The target was a gamma-glutamylcyclotransferase family protein from Clostridiaceae, possibly a single domain of the full protein. Its binding site combined helix, strand and loop residues, with aromatic and other nonpolar side chains lying alongside several basic ones.

Target sequence: MLETKVNMEVEEVKNVFVYGSLMNNFFNYERYLRDIILDRKKARVKGKLYHLAKRGYPALVDGKDFVYGELISFKNFKENLKILDKMEGYIRENDSSNEYNRILTDVEVLEGESARIQKAYVYKYNDKNNKIDKNDIYVHHGDWRKFMIQYIS

Starting design, a 63-residue minibinder: MTQEEIEKLSREELIAYGRKLRDENEGEIEFDPNLSDIEDLKSAVQNAVYAAAALRHLREQAQ

Predicted structure:
Amino acid sequence: MLETKVNMEVEEVKNVFVYGSLMNNFFNYERYLRDIILDRKKARVKGKLYHLAKRGYPALVDGKDFVYGELISFKNFKENLKILDKMEGYIRENDSSNEYNRILTDVEVLEGESARIQKAYVYKYNDKNNKIDKNDIYVHHGDWRKFMIQYIS
Amino acid sequence: MTQEEIEKLSREELIAYGRKLRDENEGEIEFDPNLSDIEDLKSAVQNAVYAAAALRHLREQAQ
Repeated sequence: MLETKVNMEVEEVKNVFVYGSLMNNFFNYERYLRDIILDRKKARVKGKLYHLAKRGYPALVDGKDFVYGELISFKNFKENLKILDKMEGYIRENDSSNEYNRILTDVEVLEGESARIQKAYVYKYNDKNNKIDKNDIYVHHGDWRKFMIQYIS
Repeated sequence: MTQEEIEKLSREELIAYGRKLRDENEGEIEFDPNLSDIEDLKSAVQNAVYAAAALRHLREQAQ
């Protein structure tokens, strides 16, 4: 009973938390997600957010801040997750060459009358492979959409 | 360059523009011209545009 319940929860994770250019109204949403999206809710995770200055996209690392983004679901989840994996440079679990690691994390959904926590995939920056350096920008409020408004004019 | 302008570029033009941004920023922008999928290459150019903006901001703060 308990083993079956735990296995079903793992098999039924069909959500991804996104915090960068895959968010609504960004170019990778339009390019990869718009035609397959099923649901999109405001959400946050615990961590720390940087903007990778030389790369032009954000990095989520471990930390105590709140990082804001969107919890999404999409059609043909298993197949389309591979497209996101390729885009994020995720090769396989525990590969030191991964640019981002796809992990399960707790995600707090911010829409609705009561906050709820659920498991979802997130692409966490592999800061062991490429360390955050002095040129990278700490996004102290945790909101990449807000950060990018300051840079896009 | 805007997203709409990027959508109109050929593969060769996308590569040239990404390289131009890299050259203008002392080679510091990360840009892969060898992406086989044209949509992936367009995304890479858009990332490079964002990187150029961030590097300009950092240079202005250092002055």

All structures and all gains or losses in binding described here were computed, and none was checked by experiment.

The starting binder met the site mainly through helix 3. Its Y50 lay among the target's F27, G56, W144, M148 and I152, and its H57 hydrogen-bonded to the target's Y151. The binder's acidic E7, E39 and D40 paired with the target's R31 and K86, while a binder loop ran along the target's K54 and R55. Each new design was made from the working design, meaning the best so far, and compared with it.

The first design combined K42Q and N47R in helix 3. The binder's K42 had only grazed the target's R31, while N47 had rested on the target's Y57. Carrying both changes, the binder was predicted to be greatly impaired in binding. No reliable bound structure emerged, so there were no new contacts to read. An arginine close to the target's R55 may have been unwelcome, but its effect could not be separated from that of K42Q.

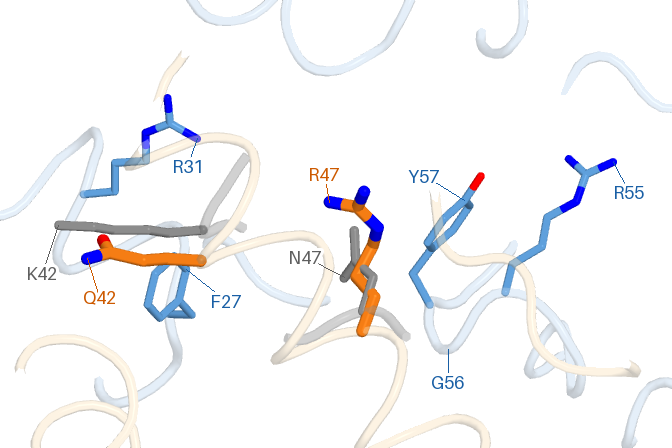
N47R and K42Q near the target's F27, R31, R55, G56 and Y57, with old side chains in gray, new ones in orange and target residues in blue. These views use one predicted model apiece and draw its polar contacts as dashes; a bond that most other predictions lack is treated as absent in the text.

The next design paired E7R in helix 1 with I29H in the loop. E7 had formed a salt bridge with the target's R31, and I29 had brushed the target's K54. Modelling placed the pair far below the working design. R7 made only faint contact with the target's E30, and H29 settled against its K54. The target's R31 lost its bridges to the binder's E7 and E39, though it gained one to D40. Reversing a charge beside an arginine was a plausible cost, although I29H may have contributed.

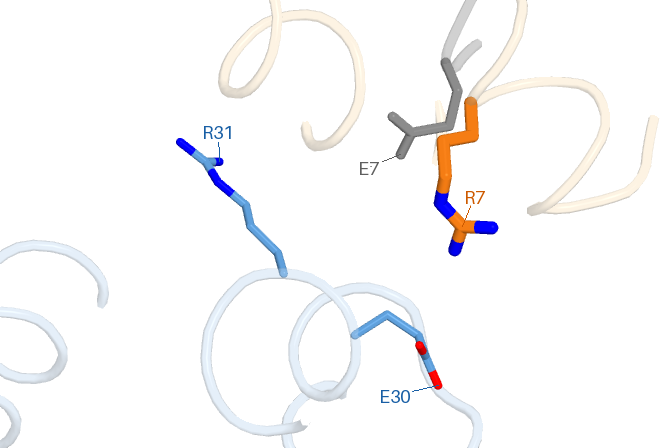
E7R beside the target's E30 and R31.

Y50K and H57F were made together in helix 3. Y50 had sat in the target's largely nonpolar patch around W144 and M148, and H57 had both leaned on and hydrogen-bonded to the target's Y151. As far as predicted binding went, the combination was severely detrimental. The binder could not be placed with confidence. Lysine would bring a charge into a greasy site, and phenylalanine cannot make histidine's hydrogen bond, so either change could have been responsible.

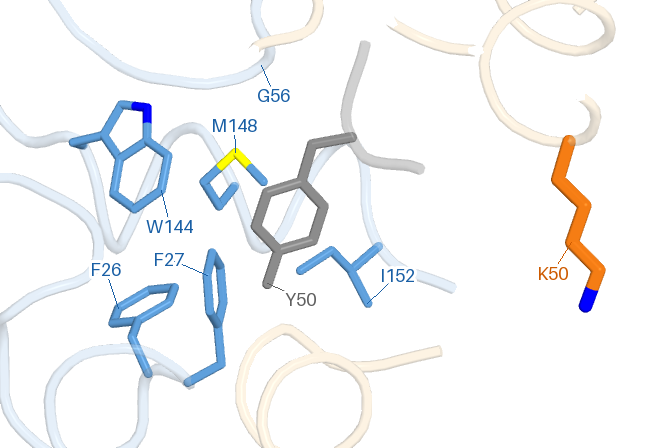
Y50K, overlaid on the earlier design's pose, among the target's F26, F27, G56, W144, M148 and I152.

A54G removed a methyl group from helix 3 that had rested against the target's A53. With this change in place, the binder was expected to bind better. G54 lay in light contact with the target's H51, I137, F147 and M148. Elsewhere, the binder's Q3 gained a hydrogen bond to the backbone of the target's F27, and a salt bridge to the target's R31 formed from D40 while the one from E7 was lost. Glycine usually destabilizes a helix, so the gain suggested a tight spot where having no side chain let the helix seat more comfortably. A54G was carried forward into the working design.

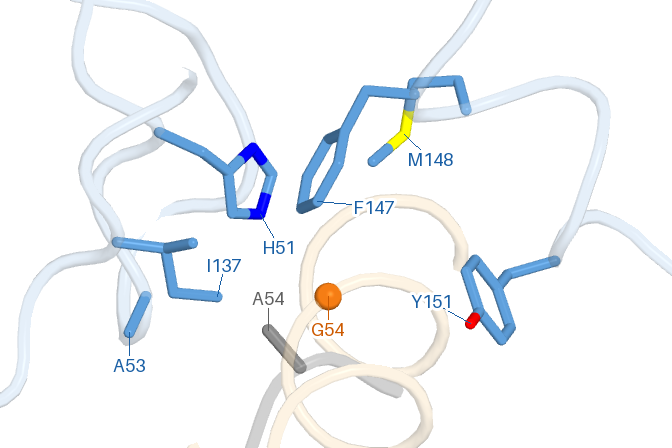
A54G facing the target's H51, A53, I137, F147, M148 and Y151.

R56L and E60L put two leucines toward the end of helix 3. R56 had lain against the target's Y151 and hydrogen-bonded to its backbone, while E60 had hardly reached the same tyrosine. The predicted effect on binding, judged against the working design, was a reduction. L56 kept the packing but not the hydrogen bond, and L60 remained at the margin. The missing bond was a likely cost, though the two changes were not separated here.

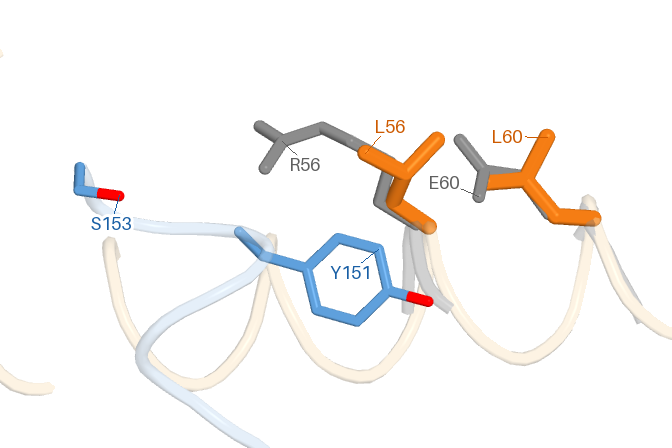
R56L and E60L near the target's Y151 and S153.

E30D in the loop was tried with L55F in helix 3. The binder's E30 had lain against the target's K54, shared a backbone-to-backbone hydrogen bond with it and formed a salt bridge with the target's R55. L55 had only skimmed the target's A53. Binding rose, according to the model. D30 kept the K54 contacts but gave up the salt bridge. F55 packed against the target's A53 and K54, and the binder's R56 gained contact with the target's S153. The larger ring may have covered that loop better than leucine, but neither change was tested alone. Both joined A54G in the working design.

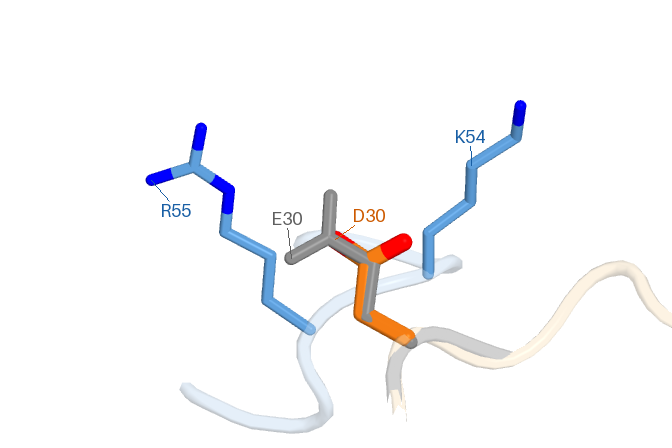
E30D beside the target's K54 and R55.

E28W in the loop came with Q61M near the end of helix 3. E28 had made a salt bridge with the target's K54, and Q61 had just reached the target's Y151. With these changes, the binder was predicted to be much poorer at binding than the working design. The modelling found no dependable pose. Replacing a lysine's acidic partner with a bulky neutral ring was a possible cause, with the share of Q61M unknown.

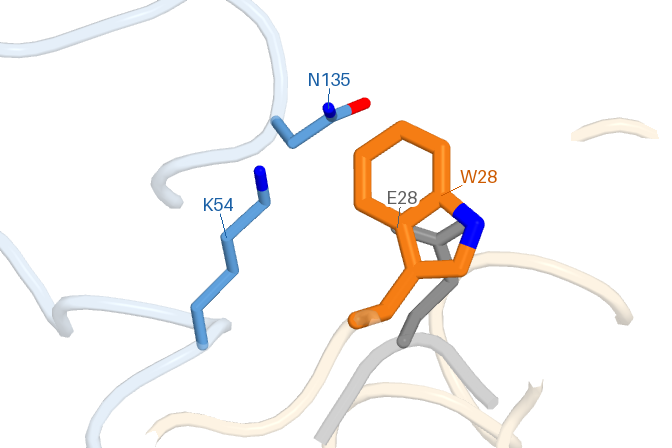
E28W near the target's K54 and N135.

R56I was made alone. The binder's R56 had been packing against the target's Y151 and S153 and hydrogen-bonding to the Y151 backbone. Modelling put this design below the working design. I56 still touched Y151 but lost the hydrogen bond and the S153 contact, and the binder's A53 came away from the target's I152. A new hydrogen bond from the binder's E60 to Y151 did not compensate. As with leucine, a shorter nonpolar side chain seemed unable to replace arginine's reach and polar tip.

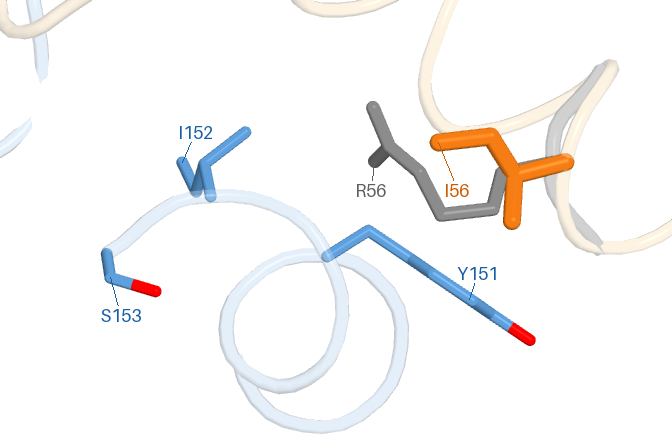
R56I beside the target's Y151, I152 and S153.

F55M and R56D altered neighbors in helix 3. F55 had covered the target's A53 and K54, and R56 had held the target's Y151 and S153. For computed binding, the pair was strongly detrimental. M55 kept only the contact with the target's A53, and D56 touched Y151 without bonding to its backbone. Aspartate is short and cannot donate a hydrogen bond as arginine does, which fitted the earlier losses at position 56, though reduced packing at position 55 may have added to the drop.

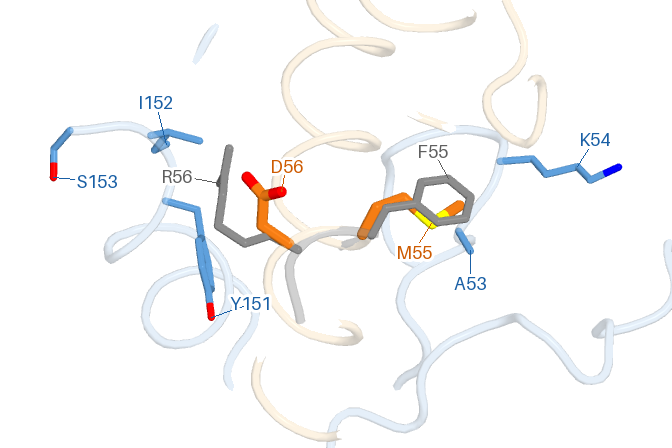
R56D and F55M near the target's A53, K54, Y151, I152 and S153.

E60R reversed the charge of a helix 3 residue that had only grazed the target's Y151. The resulting binder was expected to bind far worse. R60 packed against Y151, but the binder's R56 lost contact with the target's S153, and its Y50 lost a backbone hydrogen bond to the target's H51. A second arginine one turn from R56 may have repelled it and disturbed the helix's seating, outweighing the added contact.

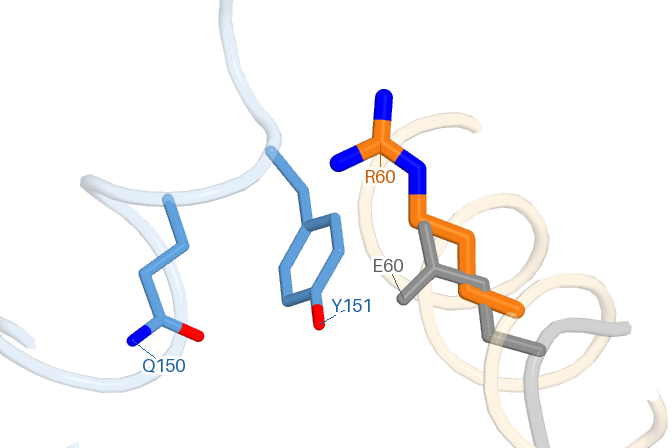
E60R beside the target's Q150 and Y151.

A51Q enlarged a helix 3 residue that had sat in light contact with the target's H51 and its stretch from A53 to G56. The modelled effect on binding was a large reduction. Q51 hydrogen-bonded to the backbone of the target's K54 and lay against R55. However, the binder's D30 lost its own backbone bond to K54, E28 lost its salt bridge there, and Q3 lost its bond to the target's F27. Glutamine apparently crowded a space suited to alanine and displaced the binder's loop.

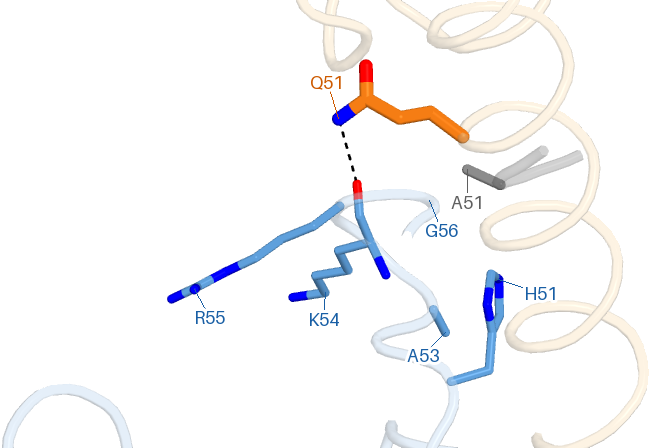
A51Q facing the target's H51, A53, K54, R55 and G56.

Q3L in helix 1 was tried with I29Y in the loop. Q3 had rested on the target's F26 and F27 and hydrogen-bonded to the F27 backbone, while I29 had scarcely met the target's K54. Binding dropped sharply, according to the model. No trustworthy complex was obtained. Leucine cannot form glutamine's side-chain hydrogen bond, and tyrosine may have distorted the loop, but the result did not distinguish these explanations.

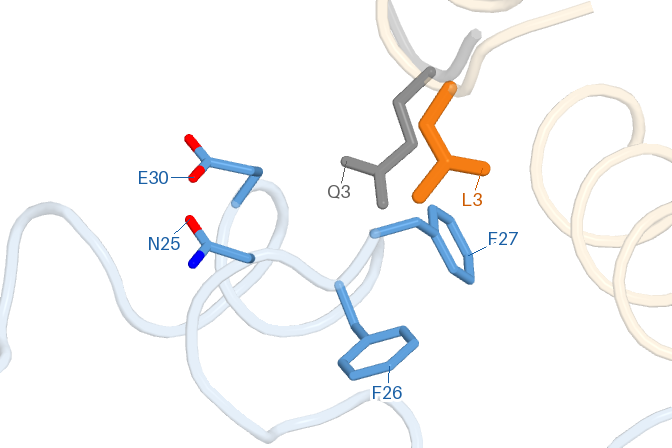
Q3L, overlaid on the earlier design's pose, near the target's N25, F26, F27 and E30.

D30K and G54R introduced two positive charges. The binder's D30 had lain against the target's K54, backbone bonded to backbone, and G54 had sat close to the target's H51, I137 and F147. Carrying both, the binder was predicted to be heavily impaired in binding. Its position on the target was left uncertain. Arginine probably had no room where glycine had outperformed alanine, and lysine would have faced the target's basic K54 and R55. Either could have accounted for the loss.

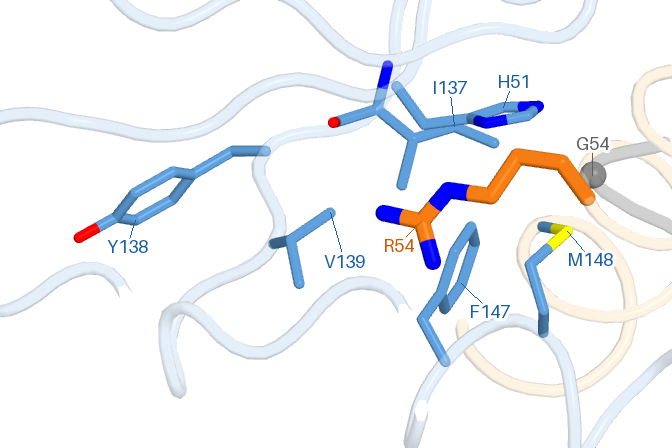
G54R, overlaid on the earlier design's pose, among the target's H51, I137, Y138, V139, F147 and M148.

D30W in the loop was combined with A53V in helix 3. D30 had bonded to the backbone of the target's K54 and lain against that residue, and the binder's A53 had nestled against the target's M148, Y151 and I152. Modelling ranked the pair far below the working design. W30 kept the backbone bond and shifted its packing to the target's R55. V53 retained M148 and Y151, but both it and the binder's Y50 lost the target's I152, and the binder's R56 lost S153. The branched valine may have pushed this end of the target away, though the tryptophan could also have mattered.

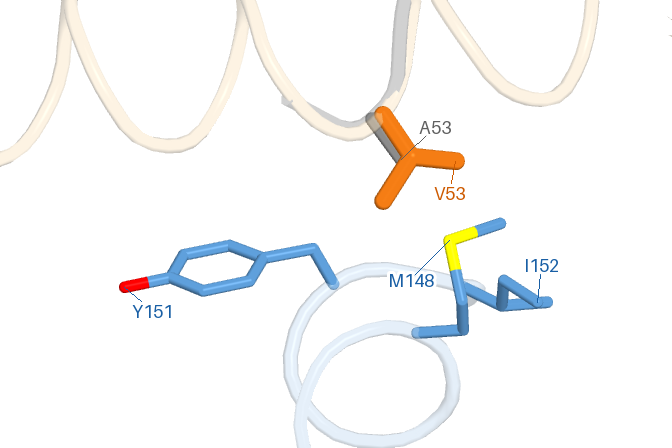
A53V against the target's M148, Y151 and I152.

E60Y placed an aromatic ring where the binder's glutamate had lightly touched the target's Y151. As far as predicted binding went, it was detrimental. Y60 made no lasting contact with the target, so the contacts did not explain the loss. Glutamate may have helped within the binder, perhaps by pairing with R56, which would also fit the results with leucine and arginine at position 60.

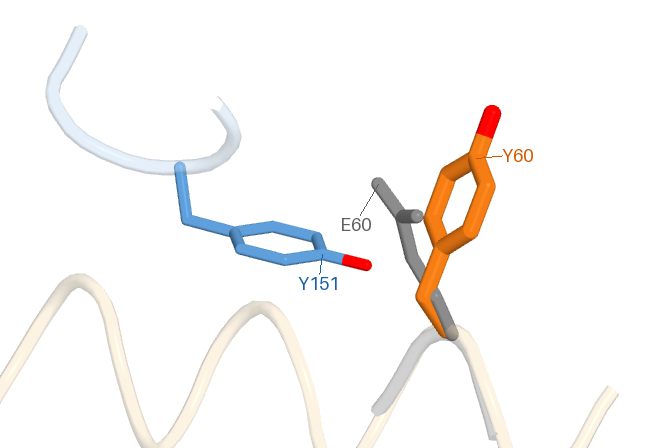
E60Y near the target's Y151.

N47R was paired with G54V in helix 3. N47 had been in faint contact with the target's R55, G56 and Y57, and G54 with the target's H51, I137 and F147. With these changes in place, the binder was expected to bind less well. R47 packed against the target's F27 and Y57, and V54 against its H51, M148 and Y151. Meanwhile, the binder's Q3 lost its bond to the target's F27, and the salt bridge from D40 to the target's R31 gave way to bridges from E7 and E39. This partly undid the shifts seen with A54G, suggesting that valine propped the helix up, although N47R could not be cleared of a role.

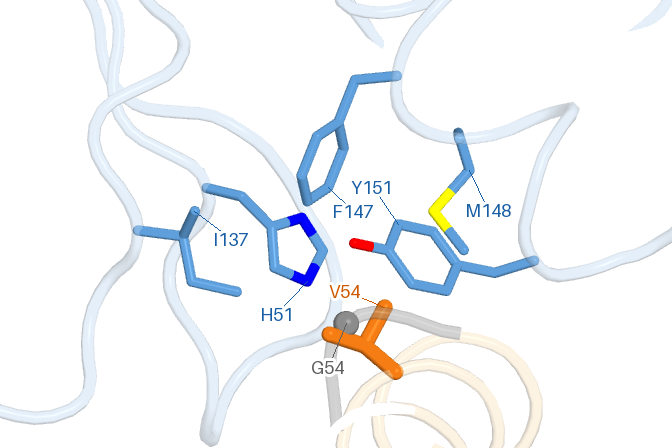
G54V among the target's H51, I137, F147, M148 and Y151.

The best design overall carried E30D, A54G and L55F. It was predicted to bind better than the starting design, with a confidently modelled interface.

Final sequence: MTQEEIEKLSREELIAYGRKLRDENEGEIDFDPNLSDIEDLKSAVQNAVYAAAGFRHLREQAQ

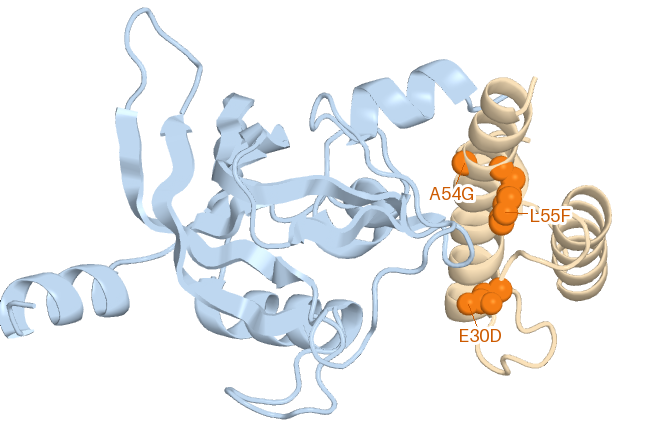
The whole final complex, with the target in pale blue, the binder in pale orange and the side chains that differ from the start as orange spheres.

Taken together, the predictions favored a helix lying close against the target, with small residues at the tight spots: glycine at binder position 54, alanine at 51 and, less certainly, alanine at 53. Larger side chains around them carried the interface. The binder's Y50 occupied the target's patch around F26, W144, M148 and I152, F55 covered the target's A53 and K54, and R56 and H57 combined packing with hydrogen bonds to the target's Y151. Position 56 appeared to need a long hydrogen-bond donor, while the case for Y50, F55 and H57 rested on their contacts and on paired changes.

At the edges, the favored design offered acidic residues to the target's basic ones, with E28 and D30 at the target's K54 and D40 at its R31. It also kept Q3 bonded to the target's F27 backbone and retained glutamate at position 60. The predictions argued against bulk at the tight spots, added positive charge, and swapping hydrogen-bonding or salt-bridging side chains for nonpolar ones. New contacts were repeatedly a poor trade when they came at the expense of existing ones.